Our target is a bacterial winged helix-turn-helix domain-containing protein, possibly just one domain of it: MQEKIGMTAGSIYNYLSAKGENTTTTLRKDLELDDPGLVTLGIGWLAREGKVQIRTKGKTTYVSLVQGH

And here is our starting design, a minibinder of 76 residues: GSITIEEVLDFLDDDLQELVVLIMKKLDDDDMEEFFRFMEEAARRLETEDEDEVMEEIEDFLESMLRRVERRRRSS

Folding the sequences together gives this model.
Amino acid sequence: MQEKIGMTAGSIYNYLSAKGENTTTTLRKDLELDDPGLVTLGIGWLAREGKVQIRTKGKTTYVSLVQGH
Amino acid sequence: GSITIEEVLDFLDDDLQELVVLIMKKLDDDDMEEFFRFMEEAARRLETEDEDEVMEEIEDFLESMLRRVERRRRSS
């Protein structure tokens, strides 16, 4: 399980690096790698590692890479 | 053949999937292990039990985890 999450997290990271901030819904649709549920888990994993930040606006959740200083 | 954890998440509404993301961000390692154990068992139960009942239990579990996370942060 953790290996699948790790690979998916990498794909999400690359997607965000190329495309910038996106919604969780768009990420689940656009990645087309595996199950949408695995994308949800990958986003959560990146957030745990501090590599993405999450902001919610209404029912929409936005995901972006954490940019350090 | 069996239902996987990621397939269980596919059954959840978007709102609940957002809750999963929030919870995973803030759970400690012990709570993360508990989360995966619960979801793995839920996946097995979906193969034989009523879907609506299992889904309600998943929702209750996720809300419980969120409250646990929120209380720990305020208490710390």
């Amino acid at each position: 399980m953790q290996e699948k999450i790790g690979m998916t997290a990498g794909s999400i990271y690359n997607y965000l690096s190329a495309k910038g901030e996106n919604t969780t819904t768009t990420l689940r649709k656009d990645l087309e790698l595996d199950d949408p549920g695995l994308v949800t888990l990958g986003i959560g994993w990146l957030a745990r590692e501090g590599k993405v930040q999450i902001r919610t606006k209404g029912k929409t959740t936005y995901v972006s890479l954490v940019q350090g200083h | 053949g069996s239902i996987t954890i990621e397939e269980v998440l596919d059954f959840l509404d978007d709102d609940l999937q957002e809750l999963v993301v929030l919870i995973m961000k803030k759970l400690d390692d012990d709570d993360m292990e508990e989360f995966f154990r619960f979801m793995e068992e839920a996946a097995r139960r979906l193969e034989t039990e009523d879907e609506d009942e299992v889904m309600e239990e998943i929702e209750d579990f996720l809300e419980s985890m969120l409250r646990r996370v929120e209380r720990r942060r305020r208490s710390s």

The site is mostly helical. Along its middle, the target offers Gly37, Thr40, Leu41, Ile43, Gly44 and Trp45, with charged residues such as Lys4, Arg28, Asp35 and Arg48 around them. The binder meets this surface with its first three helices. Every structure and outcome I describe is computed, and none is measured in a lab. We compare each mutant with the best design so far, which I call the parent, and every swap is on the binder.

We begin with Asp31 to Glu, which is predicted to bind as well as the parent. This position in helix 3 makes no lasting contact with the target in either form, so a longer acid presumably has little to change.

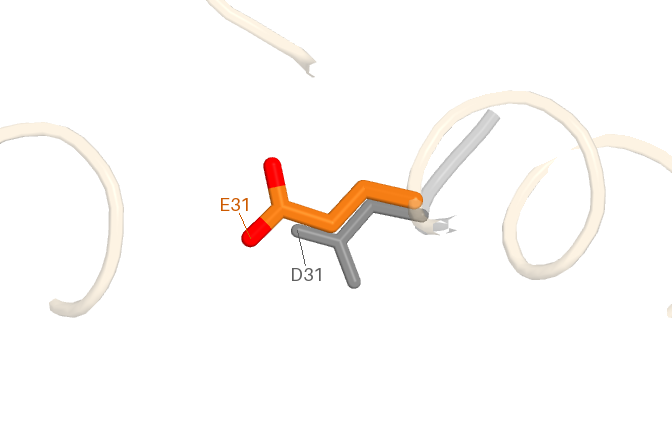
Asp31 to Glu, with the old side chain gray and the new one orange; target residues are blue in close-ups, but none is near enough here. Each close-up shows one of several predicted models, with close polar atoms joined by dashes; the text counts only contacts that most of the models share.

The mutant bearing Val21 to Ala is expected to engage the target far less tightly than the parent. Valine, in helix 2, rests against the target's Ile43 and Ile54, whereas alanine only grazes them. Removing two methyl groups probably leaves this hydrophobic patch underfilled.

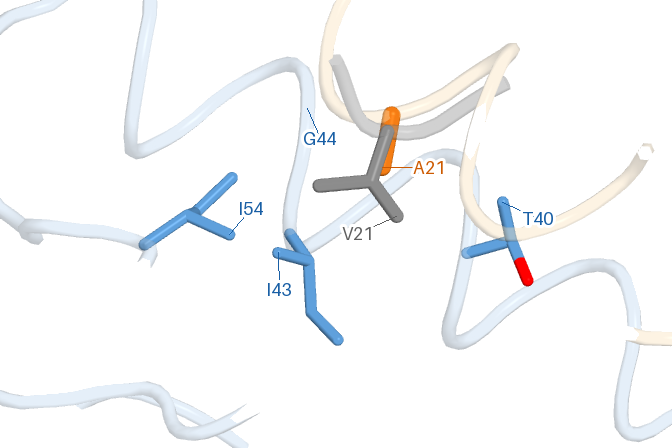
Val21 to Ala, beside the target's Thr40, Ile43, Gly44 and Ile54.

After Val21 to Arg, modelled binding deteriorates sharply. There is no reliable structure for this complex, so I cannot give you new contacts. My inference is that a long, charged side chain fits badly where valine meets two target isoleucines.

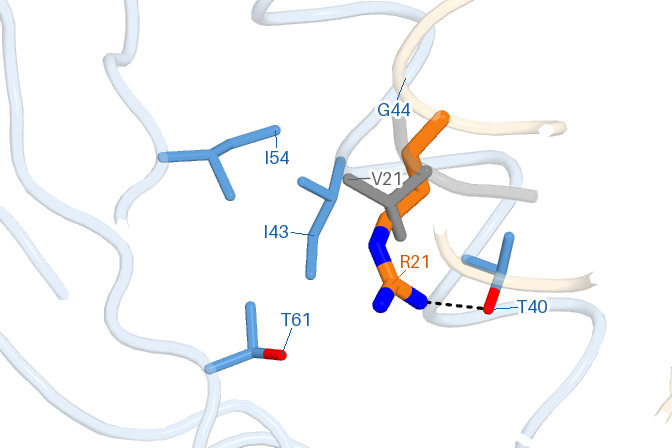
Val21 to Arg, with the target's Thr40, Ile43, Gly44, Ile54 and Thr61.

Now Val21 to Ile, which seems to help predicted binding. Isoleucine keeps the contacts with the target's Ile43 and Ile54 and also reaches Thr40, although the binder's Val20 lets go of that threonine. It branches like valine, and its extra carbon plausibly fills the space better. This mutant becomes the parent.

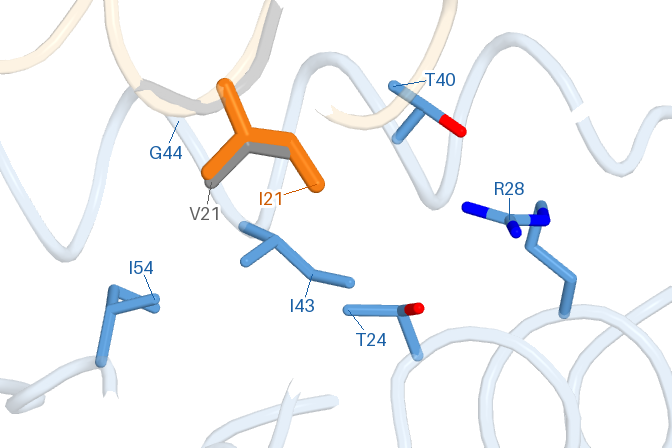
Val21 to Ile, among target residues including Thr40, Ile43 and Ile54.

As a variant of that parent, Glu6 to Lys is computed to be a far weaker binder. The glutamate, in helix 1, forms a salt bridge with the target's Lys4 and lies against its Asp35, Gly37 and Leu38. Lysine pairs with Asp35 instead, but loses Gly37 and brings a positive charge close to Lys4. Apparently the new pair does not pay for the old one.

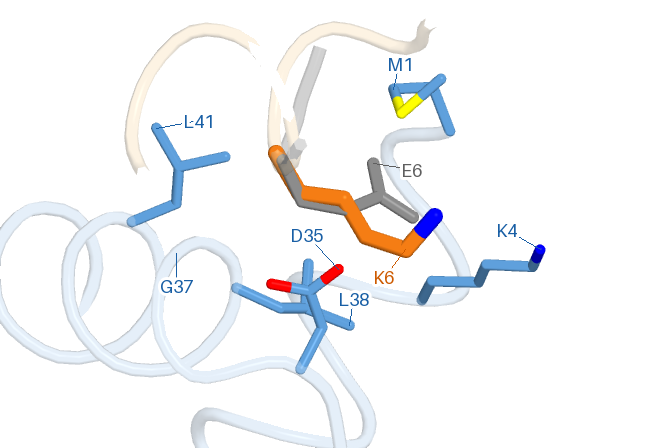
Glu6 to Lys, near the target's Lys4, Asp35, Gly37 and Leu38.

The binder bearing Leu27 to Gly is predicted to hold the target more tightly than the parent does. Either residue in this loop hydrogen-bonds through its backbone to the target's Arg48. With glycine, the backbone of the binder's Asp28 joins in, and its Val20 returns to the target's Thr40. Glycine's flexibility may let the loop settle more comfortably. We carry this swap forward.

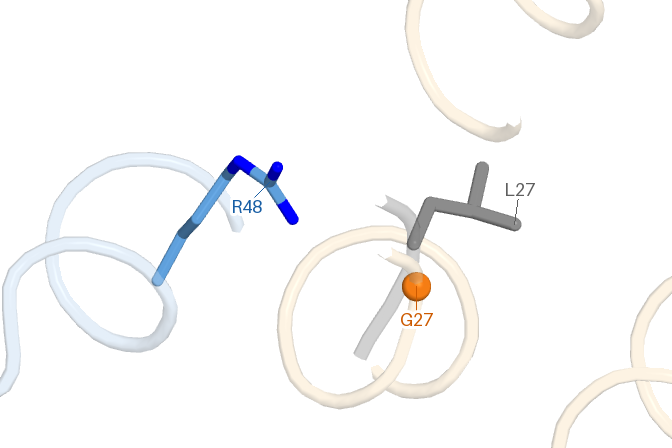
Leu27 to Gly, next to the target's Arg48.

With Ile5 to Leu, Asp10 to Val and Phe35 to Met together, computed binding falls steeply. Binder position 5 moves from the target's Met1 to its Leu41. Valine at 10 touches the target's Pro36 and removes a like charge near Asp35, but cannot keep the hydrogen bond to the Gly37 backbone. Methionine at 35 loses the ring's contact with Leu41. Any of these changes could contribute.

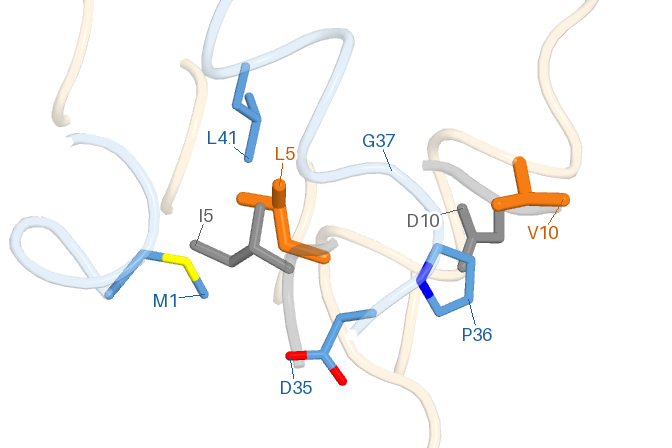
Asp10 to Val and Ile5 to Leu, with the target's Met1, Asp35, Pro36, Gly37 and Leu41.

Take Phe11 to Lys, Asp14 to Glu and Met24 to Ile: together they seem to help modelled binding. Position 11 has no persistent target contact before or after. Glutamate at 14 keeps the salt bridge to the target's Arg28 and, being longer, also touches and hydrogen-bonds to its Thr25. Isoleucine at 24 still covers the target's Leu41, Gly44 and Trp45, and adds packing against Arg48. Meanwhile the binder's Ile21 loses Ile54, and its Asp28 loses the bond to Arg48. This mutant alone cannot tell us which swap matters, and all three pass into the parent.

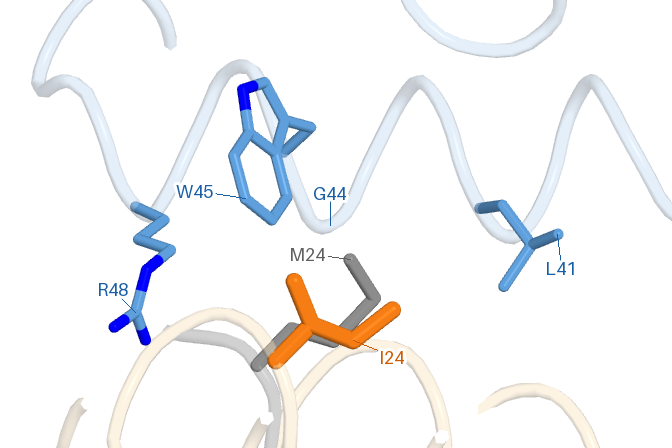
Met24 to Ile, against the target's Leu41, Gly44, Trp45 and Arg48.

The combination of Ile24 to Leu, Met32 to Leu and Leu62 to Ala is predicted to be a much weaker binder. Leucine at 24 gives up packing against the target's Trp45 and Arg48, while leucine at 32 keeps Arg48 and picks up Trp45. Position 62, in helix 4, makes no regular target contact, but trimming it might loosen the binder's own fold. The cost could lie at the interface or within the binder.

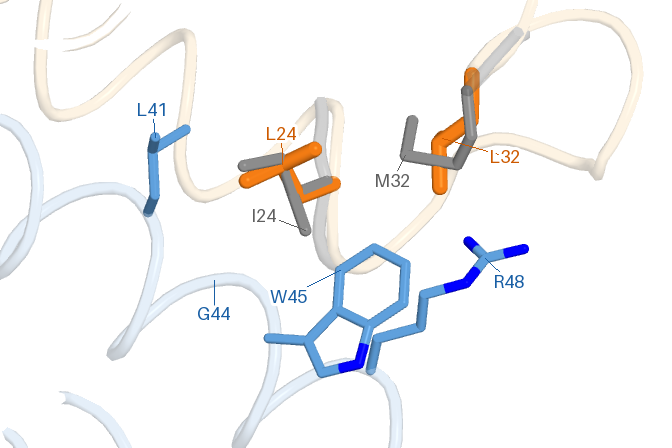
Ile24 to Leu and Met32 to Leu, with the target's Leu41, Gly44, Trp45 and Arg48.

The mutant carrying Glu6 to Gly is expected to grip far less tightly than the parent. Without a side chain, the salt bridge to the target's Lys4 disappears, and its Asp35, Gly37 and Leu38 are only brushed. Glycine may also destabilize helix 1.

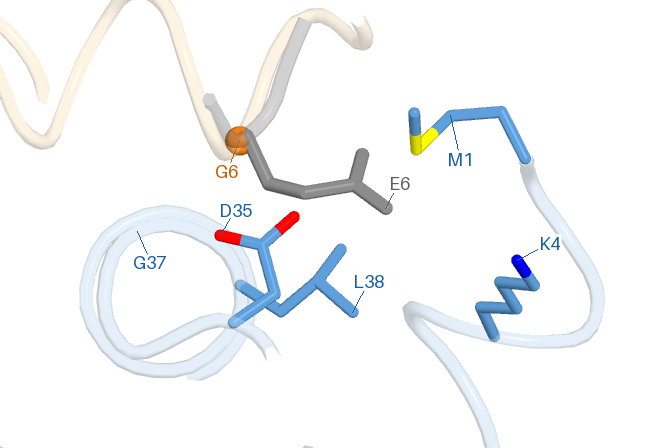
Glu6 to Gly, facing the target's Lys4, Asp35, Gly37 and Leu38.

After Met32 to Leu alone, predicted binding remains comparable, and we keep the parent. Leucine touches the target's Trp45 as well as Arg48, while the binder's Ile24 stops packing against Arg48, perhaps an even trade. That points to position 24 or 62, or to the combination, for the earlier triple mutant's loss.

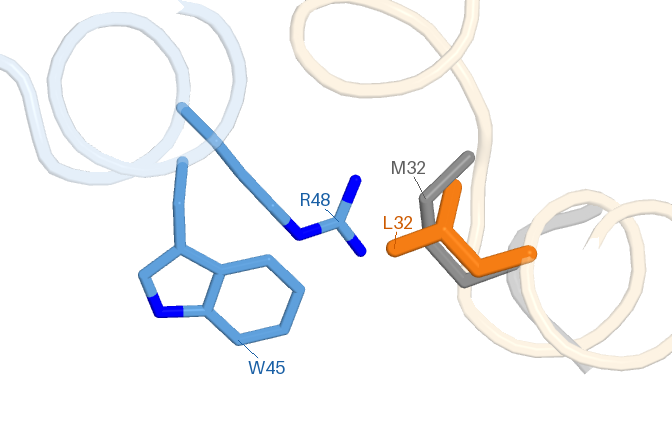
Met32 to Leu, beside the target's Trp45 and Arg48.

A quick look at Lys25 to Ala: it seems neutral for computed binding. Both residues sit against the target's Ala47, which suggests that the outer part of the lysine, charge included, adds little here. The parent stays.

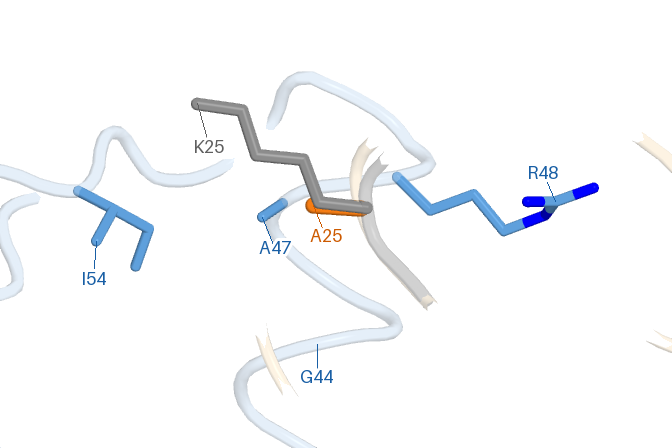
Lys25 to Ala, with the target's Gly44, Ala47, Arg48 and Ile54.

Phe36 to Trp is modelled as an equally effective binder. Phenylalanine, in helix 3, lies against the target's Ile5 and Leu41. Tryptophan keeps both and extends to Met1, but the binder's neighboring Phe35 comes off Leu41. Gain and loss may cancel, and we stay with phenylalanine.

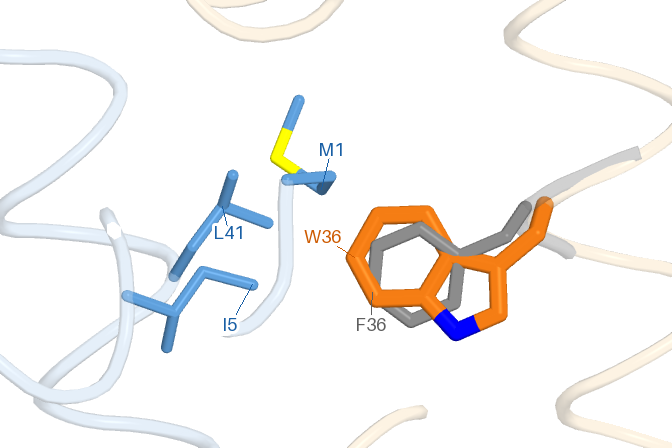
Phe36 to Trp, against the target's Met1, Ile5 and Leu41.

The binder bearing Glu6 to Asp, Glu14 to Leu and Phe36 to Lys is predicted to engage far less tightly than the parent. The shorter acid at 6 no longer pairs with the target's Lys4 and sits near the like charge of Asp35. Leucine at 14 touches the target's Arg28, but forfeits the salt bridge and the hydrogen bond to Thr25. Lysine at 36 leaves the target's Ile5 and Leu41. With losses in three places, we cannot single one out.

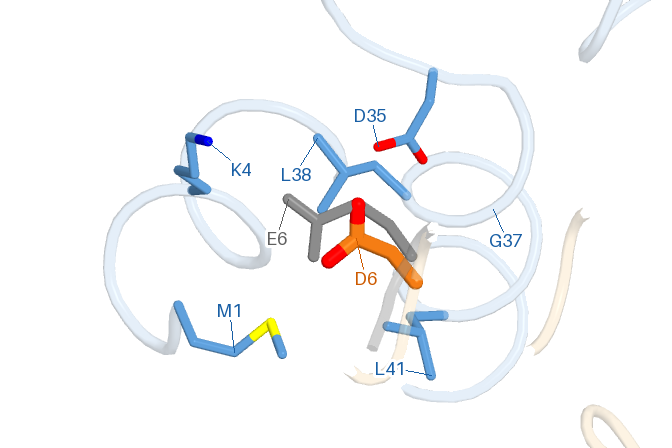
Glu6 to Asp, near the target's Lys4, Asp35, Gly37 and Leu38.

After Glu6 to Gly, Leu9 to Val and Met32 to Leu, computed binding deteriorates. The bridge to the target's Lys4 goes again. Valine at 9 keeps the target's Leu41 and trades Gly37 for Thr40, while position 32 stays on Arg48. The binder's Asp10 loses its bond to Gly37, and its Thr4 gains one to the target's Asp35. The drop is smaller than with Glu6 to Gly alone, so the accompanying swaps may partly compensate.

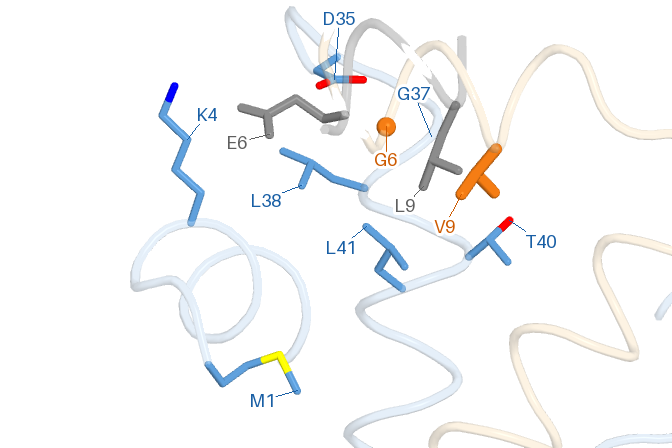
Glu6 to Gly and Leu9 to Val, with the target's Lys4, Asp35, Gly37, Thr40 and Leu41.

Now Thr4 to Asn, Gln17 to Phe and Ile24 to Tyr, which together seem to hurt predicted binding badly. No trustworthy arrangement emerges, so we can only reason from the parent. There, Thr4 merely skims the target's Lys4, Gln17 hydrogen-bonds to its Thr40, and Ile24 lies over its Gly44. Phenylalanine cannot make that bond, and tyrosine may be too bulky so close to the target's helix.

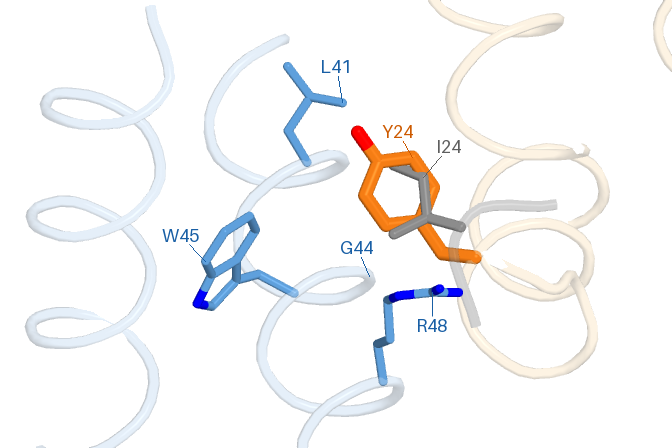
Ile24 to Tyr, with the target's Leu41, Gly44, Trp45 and Arg48.

Ile24 to Met, which restores the starting residue, is expected to bind as well as the parent. Methionine covers the target's Leu41, Gly44 and Trp45, and keeps the backbone bond to Arg48 without packing against it. The binder's Ile21 regains the target's Ile54, and its Asp28 regains Arg48. So the earlier gain probably owes more to Glu14 or Lys11, though neither swap is tested alone. The parent keeps isoleucine.

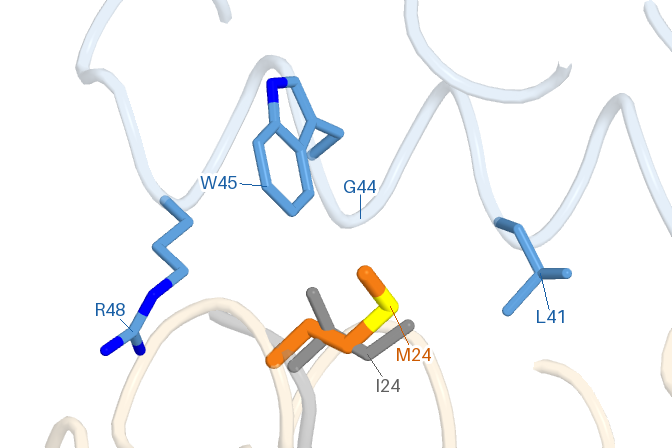
Ile24 to Met, against the target's Leu41, Gly44, Trp45 and Arg48.

The mutant with Asp10 to Glu, Asp29 to Gln and Phe35 to Leu is modelled as holding on much less tightly than the parent. Glutamate at 10 stays on the target's Pro36 but loses the hydrogen bond to Gly37. Glutamine at 29 lacks the charge for the salt bridge with the target's Arg48, and leucine at 35 falls away from Leu41. Both mutants that alter 10 and 35 fare poorly, but neither separates their effects.

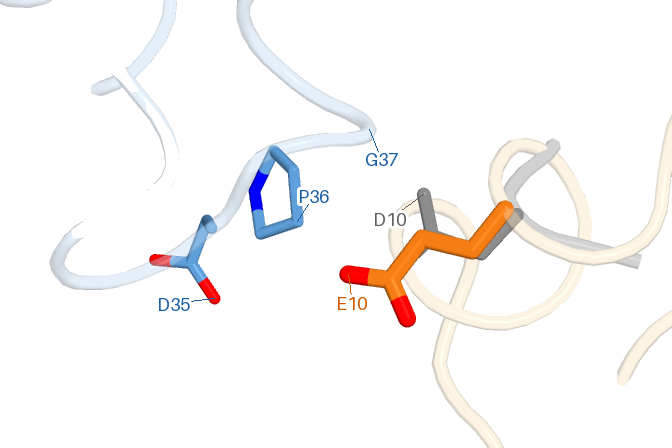
Asp10 to Glu, beside the target's Asp35, Pro36 and Gly37.

After Leu9 to Met, Ile21 to Glu and Lys25 to Leu, predicted binding worsens greatly. Methionine at 9 loses the target's Gly37 and scarcely meets Leu41. Glutamate at 21 leaves the target's Ile43 and pairs with Arg28, while leucine at 25 leaves Ala47. The whole binder shifts, and its Glu6 loses the bridge to the target's Lys4. A charge at hydrophobic position 21 could drive that movement, though the other swaps may share the blame.

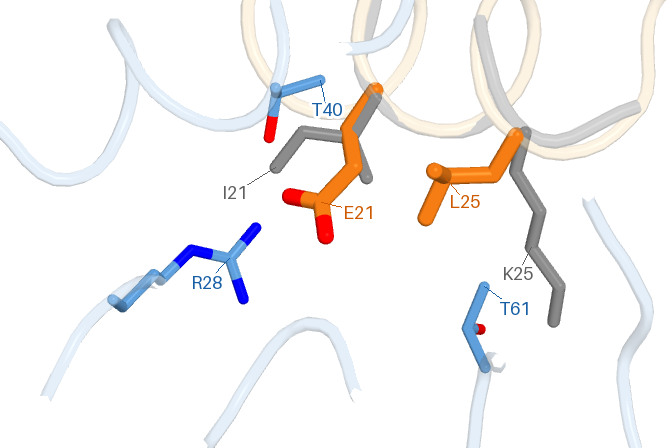
Ile21 to Glu and Lys25 to Leu, with the old binder laid onto the new pose, near the target's Arg28, Thr40 and Thr61.

The best design overall carries Phe11 to Lys, Asp14 to Glu, Val21 to Ile, Met24 to Ile and Leu27 to Gly. It is predicted to bind far better than the starting design, and its interface is modelled with confidence. Here is its sequence: GSITIEEVLDKLDEDLQELVILIIKKGDDDDMEEFFRFMEEAARRLETEDEDEVMEEIEDFLESMLRRVERRRRSS

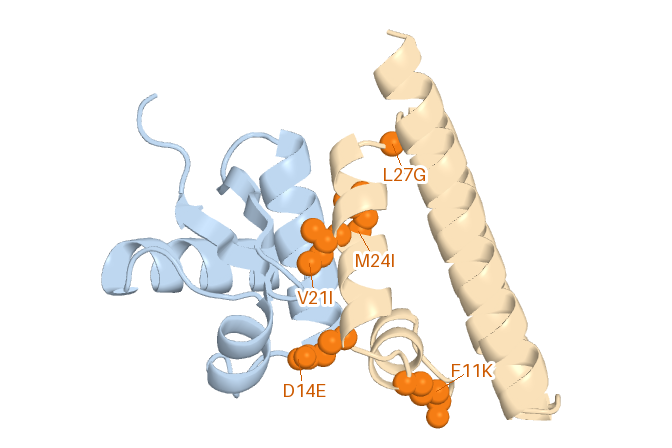
The whole final complex, with the target pale blue, the binder pale orange and the side chains that differ from the start as orange spheres.

So what does this target want? In the middle, the predictions favor well-fitted hydrophobic side chains. At binder position 21, against the target's Thr40 and Ile43, isoleucine does best of those tried. At 24, isoleucine or methionine covers the target's Leu41, Gly44 and Trp45. The binder's Leu9, Phe35 and an aromatic at 36 complete the packing around Leu41, although 9 and 35 are only changed alongside other swaps.

Around that core, the predictions favor glutamate at 6 for the target's Lys4, and glycine at 27 in the loop beside its Arg48. On evidence from combined swaps, they also favor Asp10 for the target's Gly37 backbone, Glu14 for its Thr25 and Arg28, Gln17 for its Thr40 and Asp29 for its Arg48. Binder positions 25, 31 and 32 tolerate the single swaps tried. What the predictions tell us to avoid is shrinking or charging position 21, removing or reversing the charge at 6 and, more tentatively, putting a bulky ring at 24 or stripping the aromatics from 35 and 36.